Nanobody substitutions against a bacterial acyltransferase

The surface this nanobody covers, on an acyltransferase from the Terrabacteria group, is a patch of strands and loops where charged side chains surround a phenylalanine, a histidine and prolines. Every structure and every effect on binding described here is computed, with nothing measured.

Target sequence: MTKKFWYILYLIFGAHLPTSSRFSPAKKIRRFFSRRIVAYQGDNVNIEKNASFTPALKIGDWSGIGINCEVNGPVTIGKYVMMGPEVVIYTSGHNFERTDIPMQQQGSSETKPVFIDDDVWIGRRAIIMPGVHIGKGCVVGAGAVVTKDVPDYCVVGGVPAKILKRREENCNEGE

Starting nanobody: EVQLVESGGGLVQAGGSLRLSCVASGIAKLSDSIAWYRQPPGNERDWVATIHRDETYYADSVKGRFTVSRDNAKNTLYLQMNSLEPEDTATYYCWDRSKQIWGQGTLVTVSS

This is the structural model for those sequences.
């Protein structure tokens, strides 16, 4: 069970170290702390400078969280995921349906987990909204705001994100 | 073409149980990430539960009462619904998140 204390140690000794490209040992130091915090961490995970995450994070082999990324709440990241700098992932928000009281008095919305499957590339400053599933092999364009599930092997972009093109379709029926 | 077919809906008294099933047509396999949604009369579809590979997630309103599972040998997704309440009355849909296909739905009516 990961303690909040390990996250404080990560902030003190790991988060502010130079980027992994400028100081390669920083990758191992940040990974050491994150392993003791997150719910699951695979092999060769790269947590970049000033990345923030929670104990609910699951992240698979050869995946990374980019510089200044903010990964909030229960997020499951598969293998070989490339996450650019300043990506933000939300899993909840504020309720706003009532108009007879201020929104700050309506409480937090229900937590909805986010899933990012294998071999996904998320561009710089993309925003992923609560409950979204990004299928395997997708590319999310820089600055995109993803509000709906993305099928496998799609390129999406824009605000709100739309499918811009499809990558090679699966040719094997019945798998 | 792939279609999802839900079954198991019906009329049940409050406190009762139902088990819903979702299968993919033909020889297609259900994807790793499948969700159950429900649409109460006159309302939008609400998320109920997700199974992603071996892990399950539930909406707060059903946590502890509903269990999602799958049988890979039968290529079937299940939703076991216990302690049903009138508020659970809805048409229940399965959603294959990777293929982005909906089933046609199965109606569940819970009488008081």
């Amino acid at each position: 069970m990961t303690k909040k204390f390990w996250y404080i140690l990560y902030l003190i000794f790991g988060a502010h170290l130079p980027t992994s490209s400028r100081f390669s040992p920083a990758k191992k130091i940040r990974r050491f702390f994150s392993r003791r915090i997150v719910a699951y961490q695979g092999d060769n995970v790269n947590i970049e400078k000033n990345a923030s995450f929670t104990p609910a994070l699951k992240i698979g082999d050869w995946s990374g969280i980019g510089i200044n990324c903010e990964v909030n709440g229960p997020v499951t990241i598969g293998k070989y995921v490339m996450m650019g700098p300043e990506v933000v992932i939300y899993t909840s928000g504020h309720n706003f349906e009532r108009t007879d009281i201020p929104m700050q008095q309506q409480g937090s919305s229900e937590t909805k987990p986010v899933f990012i499957d294998d071999d996904v590339w998320i561009g710089r400053r993309a925003i992923i909204m609560p409950g979204v599933h990004i299928g395997k092999g997708c590319v999310v364009g820089a600055g995109a705001v993803v509000t709906k599930d993305v099928p496998d092997y799609c390129v999406v972009g824009g605000v709100p994100a739309k499918i811009l093109k499809r990558r090679e379709e699966n040719c094997n029926e019945g798998e | 073409e792939v279609q999802l077919v839900e079954s198991g809906g019906g009329l049940v008294q409050a406190g009762g149980s139902l088990r819903l099933s979702c299968v993919a047509s033909g020889i297609a396999k259900l994807s790793d990430s499948i969700a159950w949604y429900r649409q109460p009369p006159g309302n939008e579809r609400d998320w109920v539960a997700t199974i992603h590979r071996d892990e399950t997630y539930y909406a707060d309103s059903v946590k502890g009462r509903f269990t999602v599972s799958r049988d890979n040998a039968k290529n079937t997704l299940y939703l076991q619904m216990n302690s049903l309440e009138p508020e659970d009355t809805a048409t229940y849909y399965c959603w294959d998140r990777s293929k982005q296909i909906w089933g046609q739905g199965t109606l569940v009516t819970v009488s008081s």

Numbering is sequential along each chain and follows no antibody scheme. At the start, the nanobody's CDR2 loop lies over the target's Pro113 and Phe115, while CDR3 reaches its His133, Asp149 and Asp152. Each step makes substitutions in the best design so far and is compared with it.

Is there reason to worry about changing serine 98 to leucine in CDR3? Yes, binding is predicted to worsen. Ser98 holds the target's Asp152 through two hydrogen bonds, one between backbones. Leucine makes neither and rests against the target's His133 instead, while the binder's Ser33 trades close contact with that histidine for a hydrogen bond. A greasy side chain seems a poor replacement for a polar link to aspartate, and serine stays.

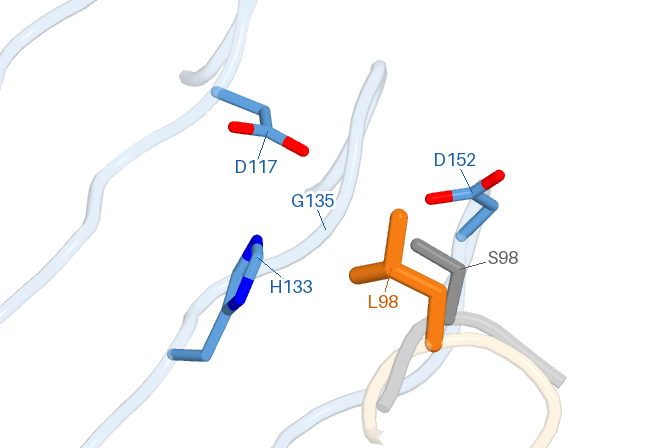
Serine 98 to leucine near the target's His133 and Asp152, with the old side chain gray, the new one orange and target residues blue. Throughout, dashed lines are the polar contacts of just the one model drawn; a bond that most other predictions lack is treated as absent in the text.

What is the net effect on binding of changing arginine 97 to phenylalanine in CDR3? A large predicted loss. Arg97 forms a salt bridge with the target's Asp149, lies against its His133 and hydrogen-bonds to its Gly131 backbone. The variant cannot be placed reliably on the target, so its contacts are unknown. Removing the positive partner of Asp149 is a likely cause, and the substitution is dropped.

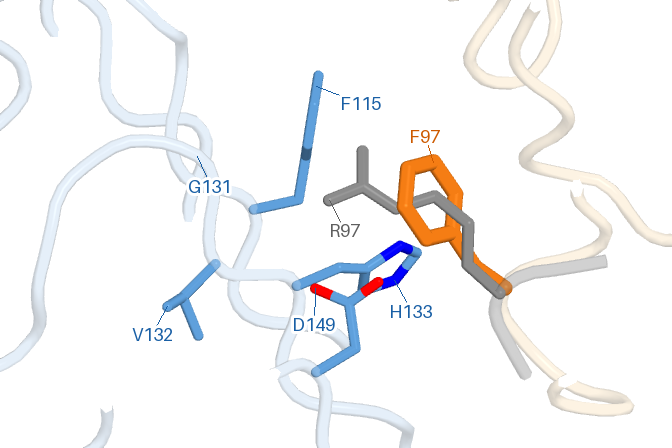
Arginine 97 to phenylalanine, with the target's Gly131, His133 and Asp149.

Can a variant changing isoleucine 27 to valine and threonine 50 to phenylalanine out-bind the best design so far? No, it is predicted to fall far short. Ile27 in CDR1 has no stable contact with the target, whereas Thr50 in CDR2 sits against the target's Phe115. No dependable binding position emerges. A bulky ring may crowd Phe115, but the two substitutions cannot be judged separately, and neither is kept.

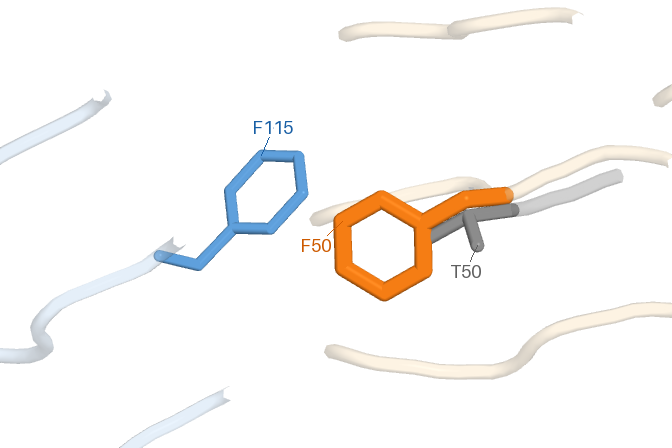
Threonine 50 to phenylalanine, beside the target's Phe115.

Should changing histidine 52 to aspartate in CDR2 be a concern? Yes, predicted binding drops sharply. His52 both touches the target's Phe115 and hydrogen-bonds to its Asp117. The variant's placement is uncertain, but aspartate would remove the ring and set one negative charge beside another, which plausibly accounts for the loss. Histidine stays.

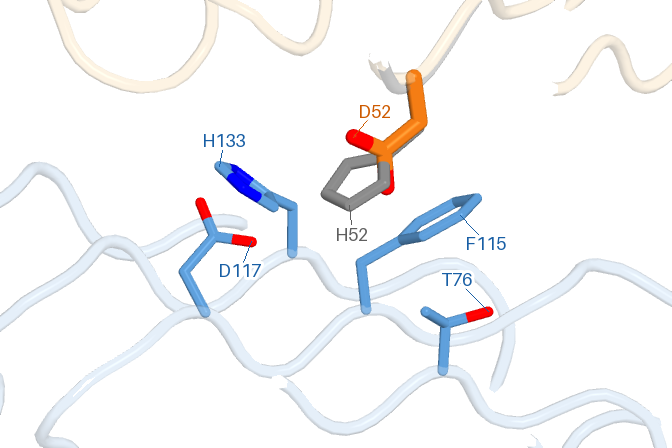
Histidine 52 to aspartate, laid onto the earlier design's pose near the target's Phe115 and Asp117.

What does changing aspartate 54 to glycine in CDR2 do to binding overall? It brings a predicted gain. Neither residue has a steady contact with the target, and the neighboring Glu55 of the binder even loses some close contact with the target's Lys58, though their salt bridge remains. The contacts do not explain the gain; glycine may ease the loop's turn or remove an unhelpful charge. Gly54 is carried forward.

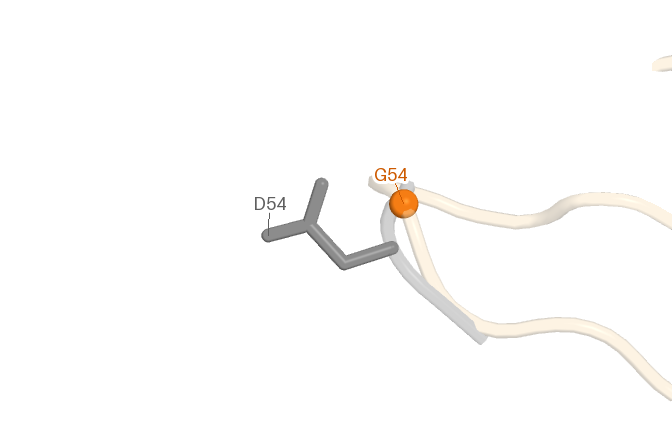
Aspartate 54 to glycine, with no target residue close enough to be drawn.

Can changing tyrosine 57 to valine in CDR2 beat this design? No, the computed binding is far weaker. Tyr57 spans the target's Pro113 and Phe115 and, in the current design, hydrogen-bonds to its Lys58. Valine reaches only Pro113. The short branched side chain apparently cannot replace a broad ring with a polar tip, so tyrosine remains.

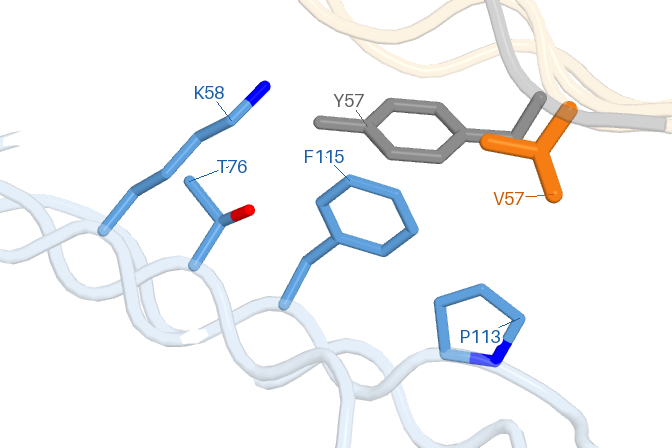
Tyrosine 57 to valine, with the target's Lys58, Pro113 and Phe115.

Does changing lysine 99 to arginine in CDR3 put binding at risk? No, the prediction leaves binding about where it was. Both side chains are positive, and neither engages the target consistently. The binder's Ser33 loses its close contact with the target's His133, at no evident cost. Lys99 is retained.

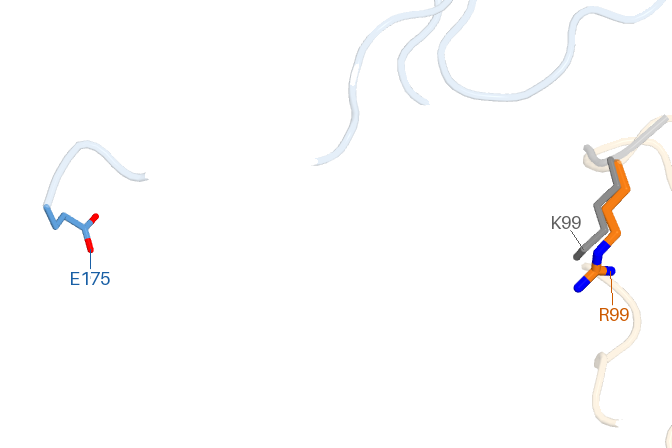
Lysine 99 to arginine, with the target's Glu175.

What is the net effect of changing threonine 50 to aspartate and glutamate 55 to lysine, both in CDR2? A large loss in predicted binding. Before the change, Thr50 meets the target's Phe115 and Glu55 pairs with its Lys58; afterward, the modelled complex is too uncertain to read. Aspartate would put a charge against a nonpolar ring, and lysine would turn attraction into repulsion. Either could be responsible, and both are discarded.

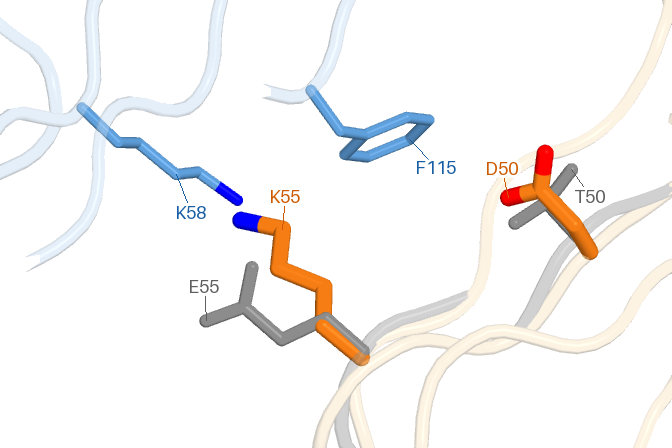
Threonine 50 to aspartate and glutamate 55 to lysine, laid onto the earlier design's pose near the target's Phe115 and Lys58.

Can changing serine 33 to valine in CDR1 and tyrosine 57 to phenylalanine in CDR2 give a stronger binder? No, the pair is predicted to fall short. Valine touches the target's His133 as serine does. Phenylalanine still covers the target's Pro113 and Phe115 but lacks the hydroxyl that bonds to Lys58, and the binder's Gln100 also loses its contacts with the target's Asp149. The loss is milder than with valine at 57, which suggests the ring matters, though the hydroxyl's share is not isolated. Neither substitution is kept.

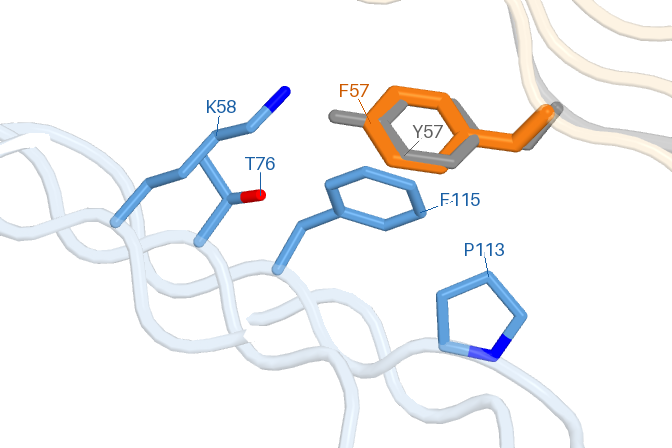
Tyrosine 57 to phenylalanine, with the target's Lys58, Pro113 and Phe115.

Is changing arginine 97 to lysine cause for worry? No, it is expected to enhance binding. Lysine keeps the salt bridge to the target's Asp149 and the contact with its His133, giving up the hydrogen bond to its Gly131 backbone. Set beside the phenylalanine result, this suggests that positive charge matters more than that bond, although the contacts do not show why lysine comes out ahead. Lys97 joins Gly54 in the best design so far.

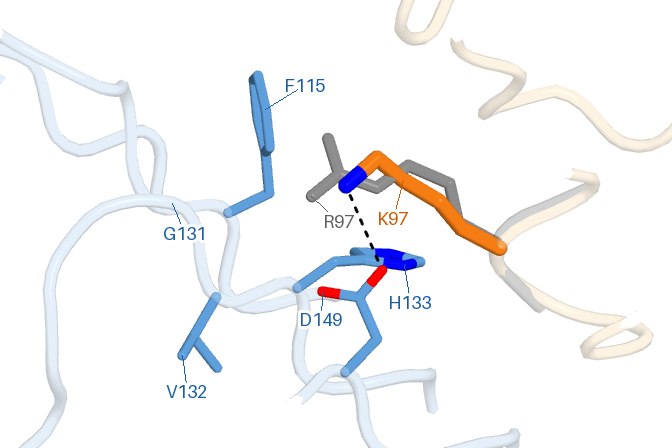
Arginine 97 to lysine, with the target's Gly131, His133 and Asp149.

How does binding change overall on going from glutamine 100 to arginine in CDR3? The prediction is a net loss. Gln100 hydrogen-bonds to the backbone of the target's Asp149 and touches its Pro151. Arginine touches both residues but loses the bond and brings its charge near the target's Lys148. That repulsion may outweigh the new contacts the binder's Lys97 makes with the target's Phe115 and Gly131. Arginine is not adopted.

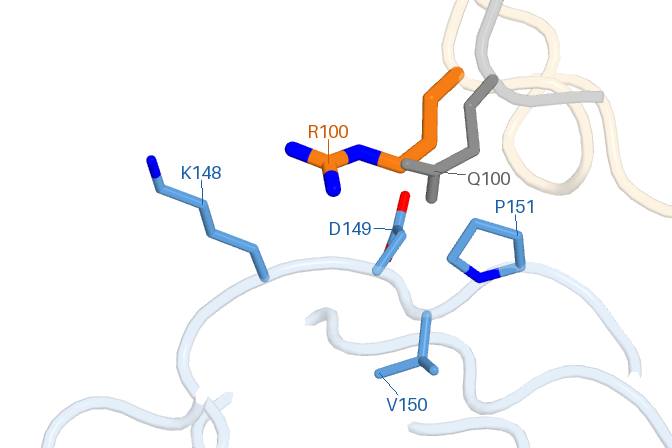
Glutamine 100 to arginine, with the target's Lys148, Asp149 and Pro151.

Can a variant changing arginine 53 to serine and alanine 59 to aspartate, both in CDR2, do better? No, it falls far short in the prediction, with no trustworthy placement on the target. Arg53 forms salt bridges with the target's Asp117 and Asp118, and Ala59 only brushes its Glu110. Serine cannot make those bridges, and aspartate would add negative charge near a glutamate. Both could contribute, and the pair is set aside.

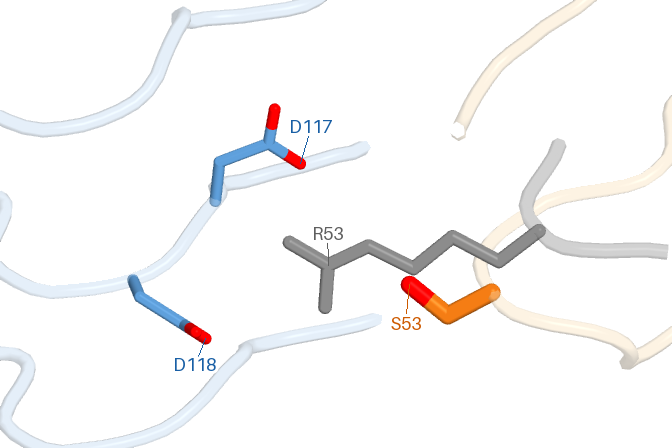
Arginine 53 to serine, with the target's Asp117 and Asp118.

Might changing lysine 97 to arginine and glutamine 100 to glycine harm binding? No, modelled binding improves. Arginine regains the hydrogen bond to the target's Gly131, while glycine gives up the bond to its Asp149 and only grazes Pro151. The binder's Trp95 gains close contact with Asp149, and its Ser98 gains a backbone bond with the target's Asp152. This variant differs from the earlier Gly54 design, which lysine surpassed, only at position 100, so glycine appears to help, perhaps by letting CDR3 settle closer. Both substitutions are carried forward.

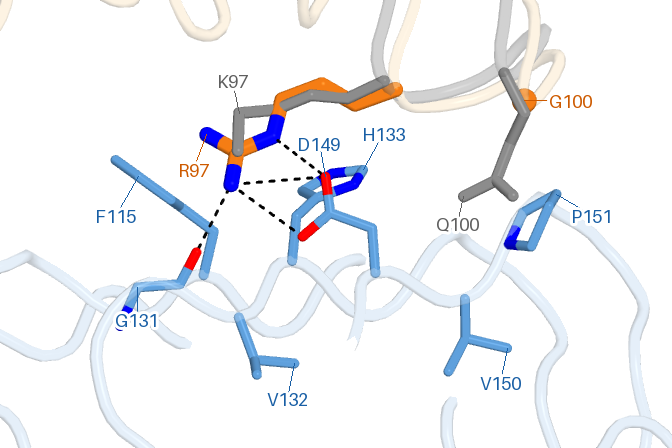
Lysine 97 to arginine and glutamine 100 to glycine, with the target's Gly131, His133, Asp149 and Pro151.

What is the net effect of changing lysine 29 to arginine and aspartate 32 to asparagine in CDR1? Essentially none is predicted. Neither position makes lasting contact with the target before or after, which fits the tie. The best design so far stands.

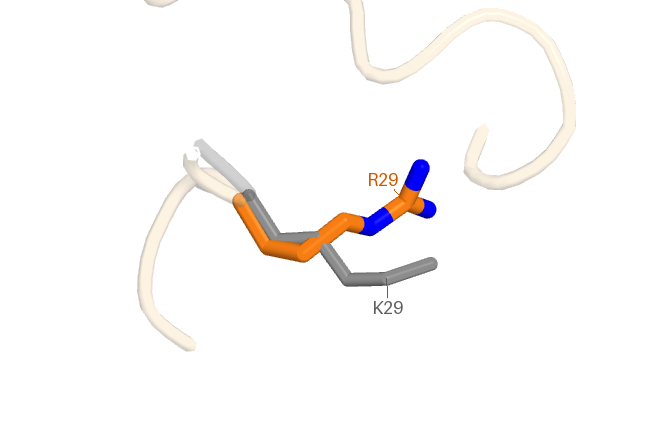
Lysine 29 to arginine, with no target residue near enough to be drawn.

Can changing arginine 97 to lysine and serine 98 to lysine out-bind the best design so far? No, predicted binding is far weaker. Lys97 keeps its salt bridge to the target's Asp149 but loses the Gly131 bond. Lys98 keeps the backbone bond to the target's Asp152, touches its His133 and gains a salt bridge to its Asp117, yet loses serine's other hydrogen bond to Asp152. The binder's Ser33 also loses close contact with His133. The earlier results for leucine at 98 and lysine at 97 cast suspicion on position 98, though this pair does not isolate it. Neither substitution is kept.

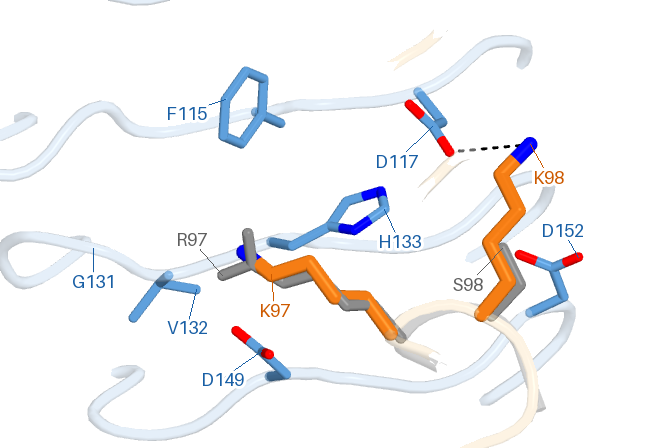
Arginine 97 to lysine and serine 98 to lysine, with the target's Asp117, His133, Asp149 and Asp152.

The best design overall differs from the start by aspartate 54 to glycine and glutamine 100 to glycine, with position 97 back at arginine. It is predicted to bind far better than the starting nanobody, and its interface is modelled with confidence.

Final nanobody: EVQLVESGGGLVQAGGSLRLSCVASGIAKLSDSIAWYRQPPGNERDWVATIHRGETYYADSVKGRFTVSRDNAKNTLYLQMNSLEPEDTATYYCWDRSKGIWGQGTLVTVSS

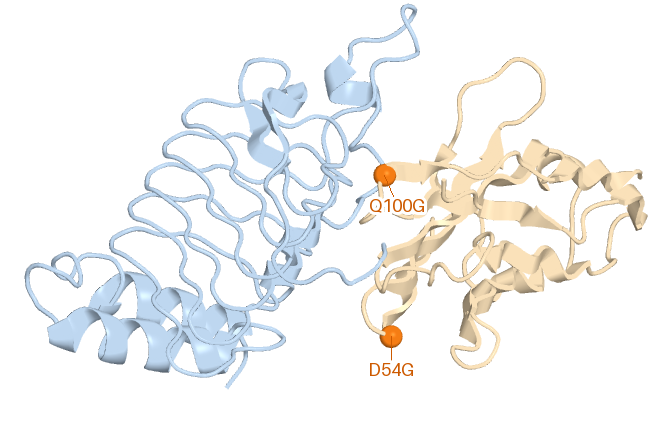
The whole final complex, with the target pale blue, the binder pale orange and side chains that differ from the start as orange spheres.

Against this target, the predictions favor a nonpolar center ringed by matched charges and hydrogen bonds. In CDR2, that means an aromatic ring at 57, with tyrosine faring best, over the target's Pro113 and Phe115, and histidine at 52 between its Phe115 and Asp117. The binder's Thr50 against Phe115, Arg53 facing Asp117 and Asp118, and Glu55 facing Lys58 also look worth keeping, although they are only changed in pairs of substitutions.

In CDR3, the predictions favor arginine or lysine at 97 for the target's Asp149, supported by the binder's Trp95, and a small polar serine at 98 for the target's Asp152. Glycine suits positions 54 and 100, even with little direct contact. They disfavor negative charge near the target's Asp117, positive charge near its Lys148, a short side chain at 57, an uncharged ring at 97 and larger side chains at 98.